The target is 8-oxo-dGTP diphosphatase from Deferribacterales.

Target sequence: MTDVAAAVIFKDNKVFLARRGAAQRLGGFWEFPGGKIEQGESGAEAIIREIKEELGINVQVGGLIGQCVHHYDTWSIRLIVYECDWISGRLVPRVHDDTAWVGADELASYSLAPADVHFVEPVRAIMLSRA

Starting nanobody, numbered sequentially along the chain: EVQLVESGGGLVQAGGSLRLSCAASGRTFSILSVGWFRQAPGKERTFVARILEKDGSTYYADSVKGRFTISRDNAKNTVYLQMNSLKPEDTAIYYCAADAQVSPYSYSDYWGQGTQVTVSS

Backbone model:
């Protein structure tokens, strides 16, 4: 089981989605960006590190939105999803092949990776409460 | 289990065209995407094209953009790769691959056995 942290990054009543590179497993699907939590690292630390590395931006990590376990072939992930806010930096995607800022009513129309689909409704509810 | 069978490979002159087919069969909960990969002699397998089942979005490697088109026949559970303006560099074994949901809780990828495409100069 591998723990993966994902960031729901809020800005101006929208959330950030990034599209997985077409050559990867599940390429072309959209996701909340993040990565593997390394040994000795908290979920928040992993998000800050991964978002900076992948996107070039600095985020503040807020509350836990939720977690789920997803099975791929012979391995499993625990996806741990955090509410985040964009603080600073210039968006420079390094590993994703597209990006989008998405409103509450648009979120369900994106082809999200299977693990991320579980968070559409919780994220939409948070977005509506913040508006 | 999902089984993928490629067809349509063969020998073609540079500048010519071929259409590859990928037929999916077997039991699955759903197929999420289908893609084409290729492996030239002595090289690693590389990405060619992908189509997502939900919305029909397509993606291409830079080396084939404008020449290759991936498409889906909804009625036949078959994905096609139309290859135009073929070059000797396109010579490879072409593999079909699918990302599939195999149960409500699990996912896997499946690969065909490949079909040879040879482009002569």
């Amino acid at each position: 089981m591998t723990d993966v942290a994902a960031a729901v990054i809020f800005k101006d009543n929208k959330v950030f989605l990034a599209r997985r590179g077409a050559a990867q497993r599940l390429g072309g699907f959209w996701e909340f960006p993040g990565g593997k939590i390394e040994q000795g690292e908290s979920g928040a630390e992993a998000i800050i590190r991964e978002i900076k590395e992948e996107l070039g931006i600095n985020v503040q990590v807020g509350g836990l939105i939720g977690q789920c376990v997803h099975h791929y072939d012979t391995w499993s992930i625990r996806l741990i999803v955090y509410e985040c806010d964009w603080i600073s930096g210039r968006l420079v995607p390094r590993v994703h092949d597209d990006t989008a800022w998405v409103g509450a009513d648009e979120l369900a129309s994106y082809s999200l990776a299977p693990a991320d689909v579980h968070f559409v409704e919780p994220v939409r509810a948070i977005m509506l409460s913040r508006a | 289990e999902v089984q993928l069978v490629e067809s349509g490979g063969g020998l073609v002159q540079a500048g010519g065209s071929l259409r590859l087919s990928c037929a999916a069969s077997g039991r699955t909960f759903s197929i999420l995407s289908v893609g084409w990969f290729r492996q030239a002699p002595g090289k690693e397998r590389t990405f060619v094209a992908r189509i997502l089942e939900k919305d029909g979005s397509t993606y291409y490697a830079d080396s084939v953009k404008g020449r290759f088109t991936i498409s889906r026949d909804n009625a036949k559970n078959t994905v096609y790769l139309q290859m135009n303006s073929l070059k000797p560099e396109d010579t490879a074994i072409y593999y079909c691959a699918a990302d599939a949901q195999v149960s409500p809780y699990s996912y896997s990828d499946y690969w065909g056995q490949g079909t040879q495409v040879t482009v002569s100069s």

Nothing here has been measured: the structures and all effects on binding are a model's predictions.

Round 1 changes Y to P at position 59, in the binder's CDR2, where the tyrosine lies against target R19, A22 and G28. The variant is predicted to bind far worse, so the starting design remains the parent sequence. The model finds no reliable placement for it. Proline removes both the aromatic ring and a backbone NH, so it may cost packing and distort the local backbone.

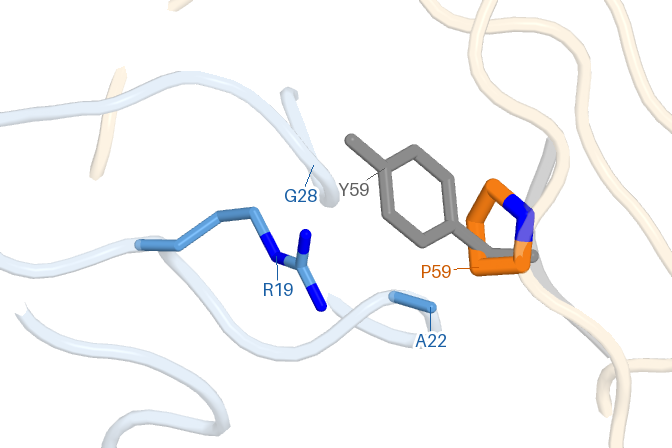
Y to P at position 59 beside target R19, A22 and G28, with the old side chain in gray, the new one in orange and target residues in blue. The close-ups each come from a single predicted structure, whose polar contacts are dashed; some don't hold up in repeat predictions, and the text doesn't count them.

Round 2 makes four substitutions: L to T at position 32, S to K at 33, L to S at 52 and S to H at 106. Both leucines rest on target F29, and L52 also meets G28. Binder S33 grazes target F29, as S106 does target H71. The set comes out far behind in the prediction, with no dependable pose. Putting small polar residues beside the target's aromatic ring plausibly contributes.

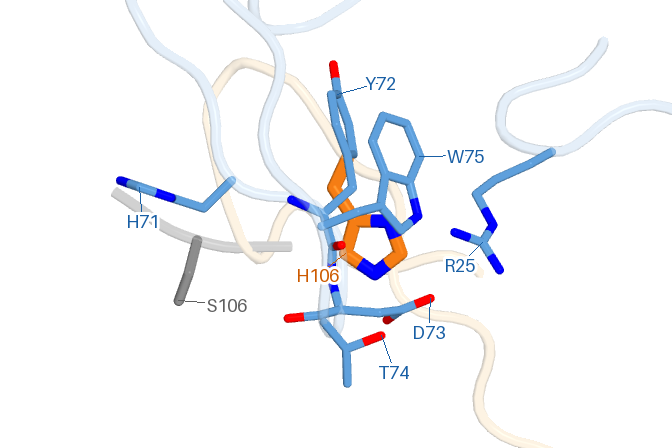
S to H at position 106, with target H71, Y72 and D73.

Round 3 tries L to R at position 32, L to Q at 52 and S to G at 108. The leucines cover target F29, while the CDR3 serine hydrogen-bonds to target D73. The modelled interaction gets much weaker. Its geometry is uncertain, but polar groups may suit F29 poorly, and glycine has no hydroxyl to offer D73.

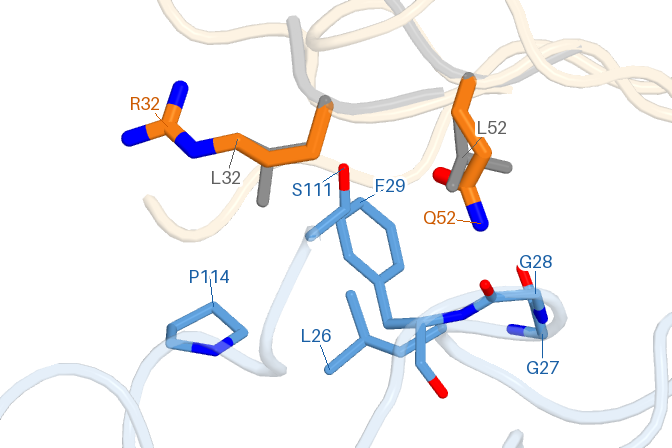
L to R at position 32 and L to Q at 52, with target G28, F29 and P114.

Round 4 combines R to L at position 50, K to W at 54, Y to N at 105 and Y to M at 107. In CDR2, R50 hydrogen-bonds to the backbone of target A22 and Q24, and K54 leans on target S111. In CDR3, Y105 brushes target H71, while Y107 contacts target H70, Y72 and P114 and makes backbone bonds to H71 and D73. The variant ranks far lower and cannot be placed with confidence. With both loops altered, no single cause stands out.

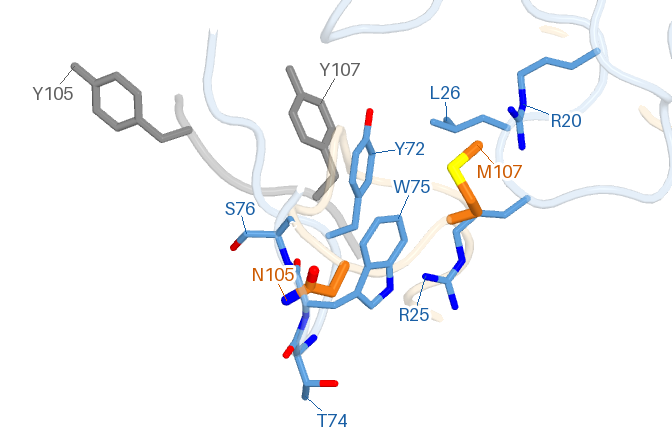
Y to M at position 107 and Y to N at 105, with target R25, L26, Y72 and W75.

Round 5 changes L to F at position 32, Y to K at 59 and Y to K at 105. On the target, the old residues touch F29, the patch around R19 and, lightly, H71, respectively. Predicted binding is much worse, and no clear pose emerges. A lysine near target R19 could be repelled, though that substitution is not tested alone.

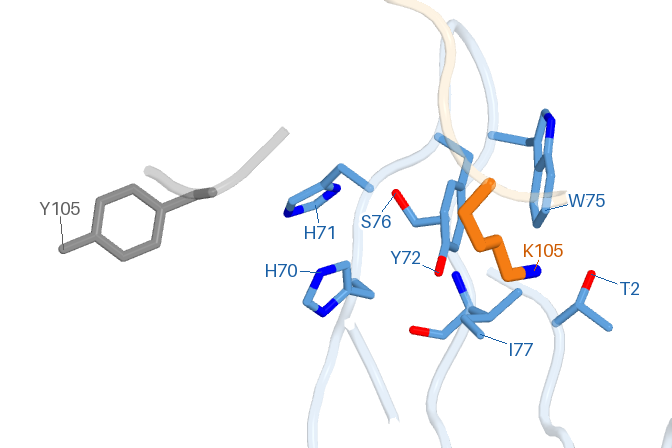
Y to K at position 105, with target H70, H71 and Y72.

Round 6 brings L to W at position 32, Y to E at 59, Y to K at 105 and Y to Q at 107. Between them, the old residues meet target F29, the R19 patch, H70 to D73 and P114. This combination falls far behind in the prediction, and its contacts are unresolved. Any attraction between the glutamate and target R19 seems insufficient to offset the other changes.

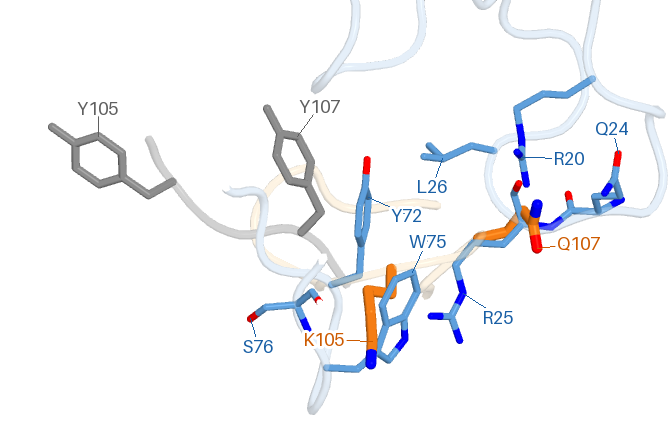
Y to Q at position 107 and Y to K at 105, with target R25, L26, Y72 and W75.

Round 7 alters CDR3 with P to V at position 104, Y to T at 105 and Y to V at 107. The proline has no consistent contact, Y105 skims target H71, and Y107 sits against target H70, Y72 and P114. The variant ranks higher and becomes the parent sequence. Binder V104 now lightly touches target H70 and H118, and the backbone of T105 hydrogen-bonds to target H70 and H71. V107 keeps the backbone bond to target H71 and the packing against Y72 and P114, but not the bond to D73. Valine and threonine favor extended backbones, so together the substitutions may help the loop lie along the target's strand.

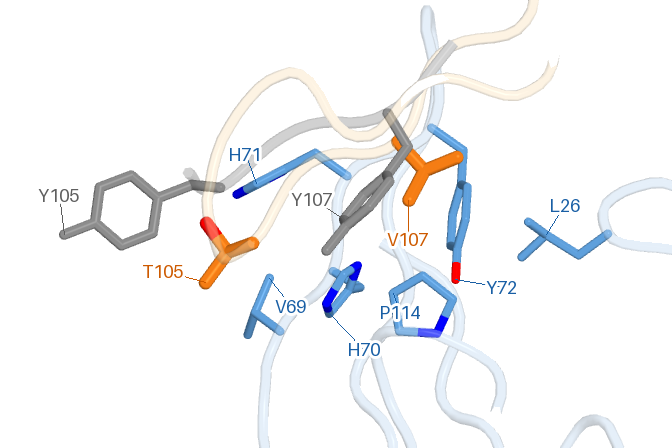
Y to V at position 107 and Y to T at 105, with target H70, H71, Y72 and P114.

Round 8 tests D to F at position 99, T to Y at 105, S to N at 106 and V to Y at 107. Binder D99 rests against target L26, S106 grazes target H70 and H71, and T105 and V107 pair with the backbone of H71. The modelled interaction weakens sharply, leaving no trustworthy pose. The returning tyrosines may undo the fit along the strand, or the phenylalanine may crowd its neighbors.

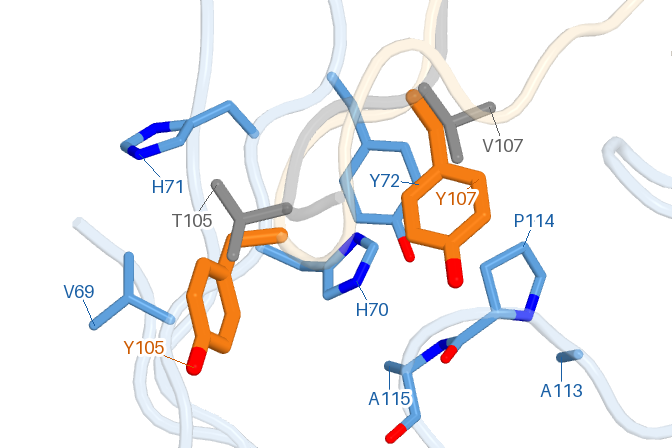
V to Y at position 107 and T to Y at 105, with target H70, H71, Y72 and P114.

Round 9 makes one substitution, Y to H at position 59, replacing the ring that covers target R19, A22 and G28. It ranks far below the parent sequence, and the model cannot settle on a placement. In this sequence background, the smaller, more polar ring may hold the patch less well.

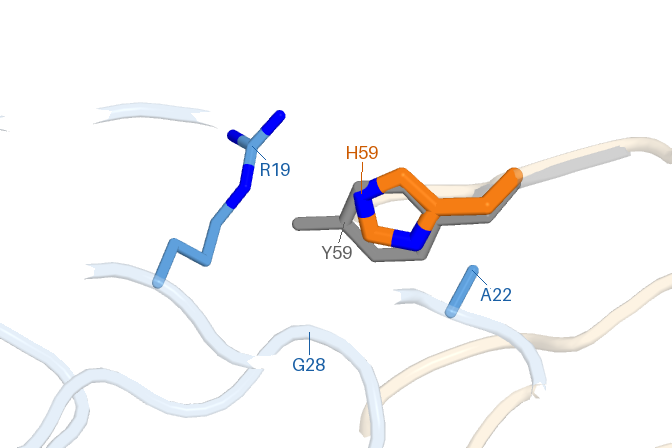
Y to H at position 59, with target R19, A22 and G28.

Round 10 changes D to Q at position 99, where the CDR3 aspartate lies against target L26. The variant is predicted to bind better and is carried forward. Q99 keeps that packing and hydrogen-bonds to the L26 backbone, as the aspartate does in the starting design. Binder K54 also gains a bond to the backbone of target Y110. A longer, neutral side chain that can donate hydrogen bonds may fit the loop around L26 more easily.

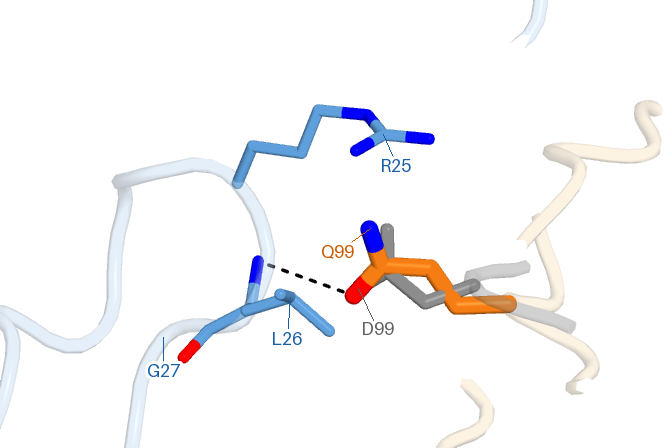
D to Q at position 99, with target R25, L26 and G27.

Round 11 tries T to F at position 105, whose backbone pairs with target H71. It comes out behind in the prediction, so threonine stays. F105 preserves the pairing and reaches target H118, which also gains a hydrogen bond with the backbone of binder V104. However, binder Q99 loses its bond and packing with target L26, and binder R50 loses its bond to target Q24. The bulky ring may shift the nanobody, gaining local contacts at a cost elsewhere.

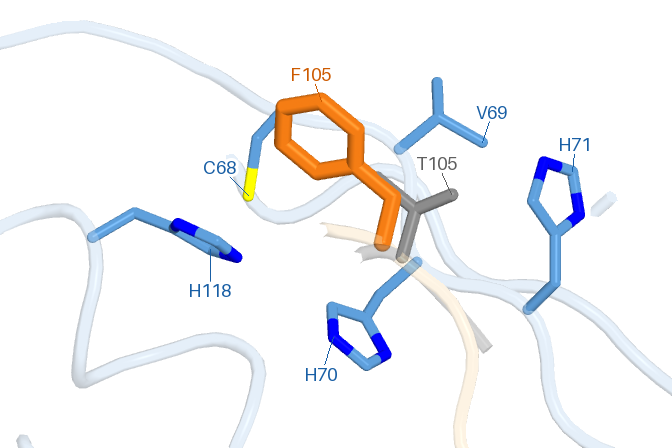
T to F at position 105, with target H70, H71 and H118.

Round 12 combines F to S at position 29 of the binder, V to M at 34, Y to H at 59 and S to R at 106. The first two, in CDR1, make no lasting target contact. Y59 covers target R19, A22 and G28, and S106 only brushes target H70 and H71. The modelled interaction gets stronger, and all four enter the parent sequence.

Binder R106 now lies against target H71, H59 keeps the tyrosine's partners, and S29 and M34 still lack steady contacts. Binder K54 adds packing with target S109 and Y110, and the V104 backbone bonds to target H118. Meanwhile, binder L32 leaves target P114, and R50 and Q99 lose their bonds to target Q24 and L26. Since histidine alone ranks far lower in round 9, the accompanying substitutions probably compensate for it, though the contacts do not show which one does.

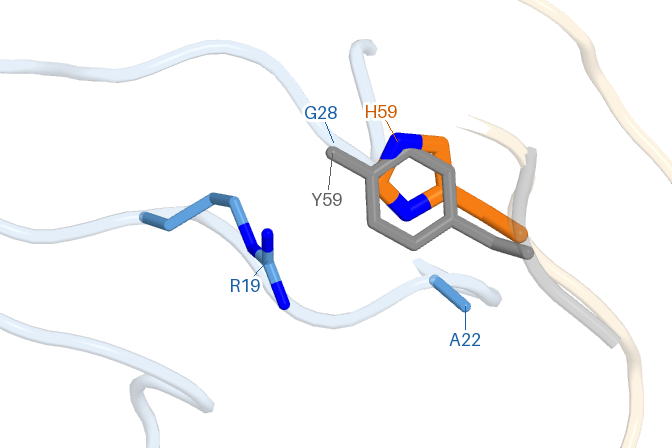
Y to H at position 59, beside target R19, A22 and G28.

Round 13 alters CDR2 with R to Y at position 50, K to W at 54 and H to S at 59. R50 bonds to the target backbone at A22 and G27, K54 bonds to it at A108 and lies along S109 to S111, and H59 covers the target's R19 patch. The result is predicted to bind far worse and has no reliable pose. Aromatic rings may be poor replacements for long, flexible hydrogen-bond donors, and serine offers little packing surface.

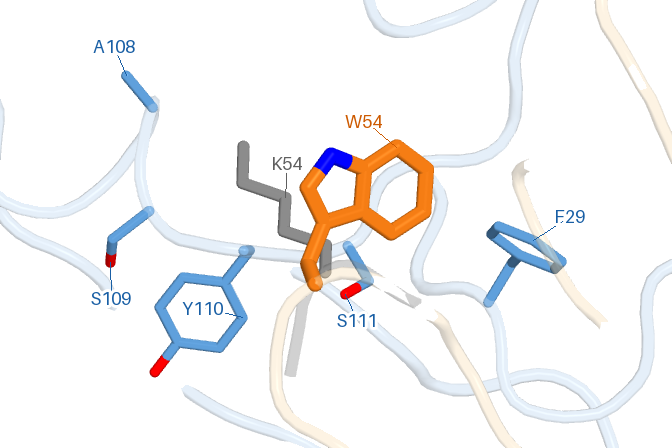
K to W at position 54, with target A108, S109, Y110 and S111.

Round 14 applies H to Y at position 59, Q to F at 99, V to P at 104 and R to L at 106. On the target, H59 meets the R19 patch, Q99 just reaches L26 and F29, the V104 backbone bonds to H118, and R106 rests on H71. The set ranks much lower, with its placement in doubt. Proline may restrict CDR3, and phenylalanine at 99 recurs from round 8, but neither effect is isolated.

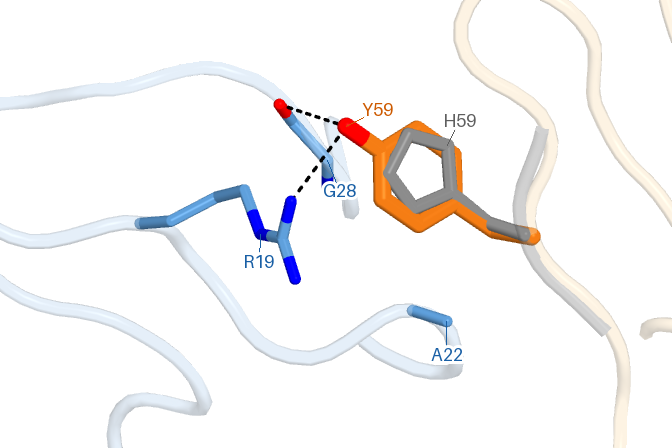
H to Y at position 59, with target R19, A22 and G28.

Round 15 changes V to E at position 104, T to G at 105 and V to Y at 107. The old residues make backbone hydrogen bonds to target H118 or H71, and V107 also fits against target H70, Y72 and P114. In the prediction, the variant trails far behind the parent sequence, and its contacts cannot be assigned. Removing three beta-branched residues, one in favor of flexible glycine, may loosen the extended segment.

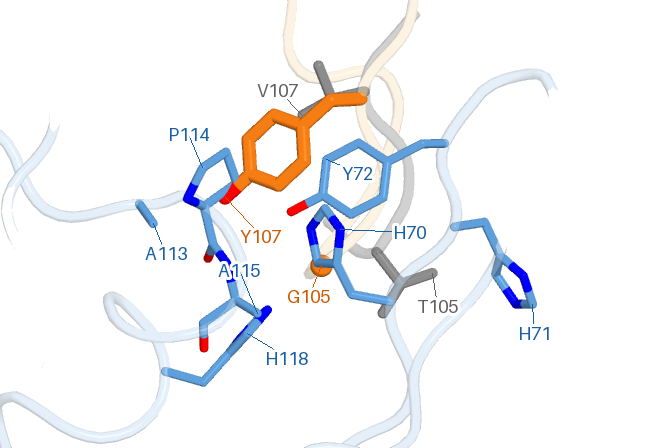
V to Y at position 107 and T to G at 105, with target H70, H71, Y72, P114 and H118.

The best design is the one from round 12, which also carries the substitutions of rounds 7 and 10. It differs from the start by S29, M34, H59, Q99, V104, T105, R106 and V107. It is predicted to bind far better than the starting nanobody, with a confidently modelled interface.

Final sequence: EVQLVESGGGLVQAGGSLRLSCAASGRTSSILSMGWFRQAPGKERTFVARILEKDGSTHYADSVKGRFTISRDNAKNTVYLQMNSLKPEDTAIYYCAAQAQVSVTRVSDYWGQGTQVTVSS

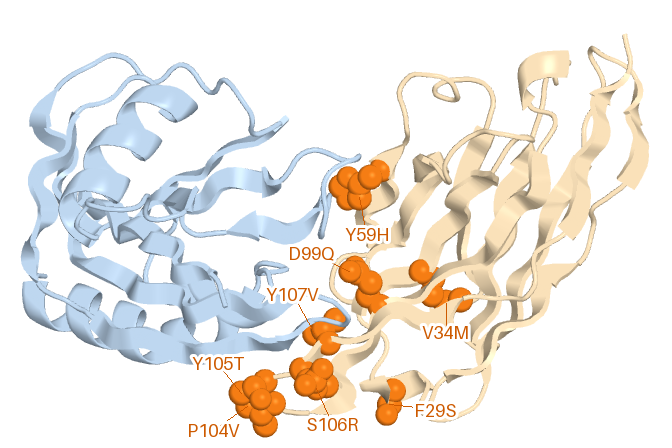
The final complex, with the target in pale blue, the binder in pale orange and side chains that differ from the start as orange spheres.

The predictions favor a CDR3 that pairs its backbone with the target strand at H71. Compact, beta-branched residues at binder positions 104, 105 and 107 suit this as a group, with V107 against target H70, Y72 and P114. Beside them, binder R106 rests on target H71 and binder S108 hydrogen-bonds to target D73. Glutamine is preferred to aspartate at position 99, although its hydrogen bond does not persist.

Elsewhere, the favored binder keeps long donors, R50 and K54, for the backbone of the target's loops, and D55 to bond with target S111. Its hydrophobic F47 covers target A22 and A23, while its L52 and small S33 meet target F29. These roles rest on modelled contacts, since none of these residues is changed alone. Position 59 appears to want an aromatic ring against target R19, A22 and G28: tyrosine, or histidine in the company of the other round 12 substitutions.

The predictions argue against proline at 59 and phenylalanine at 105. Less certainly, because the evidence comes from combined substitutions, they also disfavor polar residues at 32 and 52, replacing R50 and K54, phenylalanine at 99, and returning tyrosine to 107.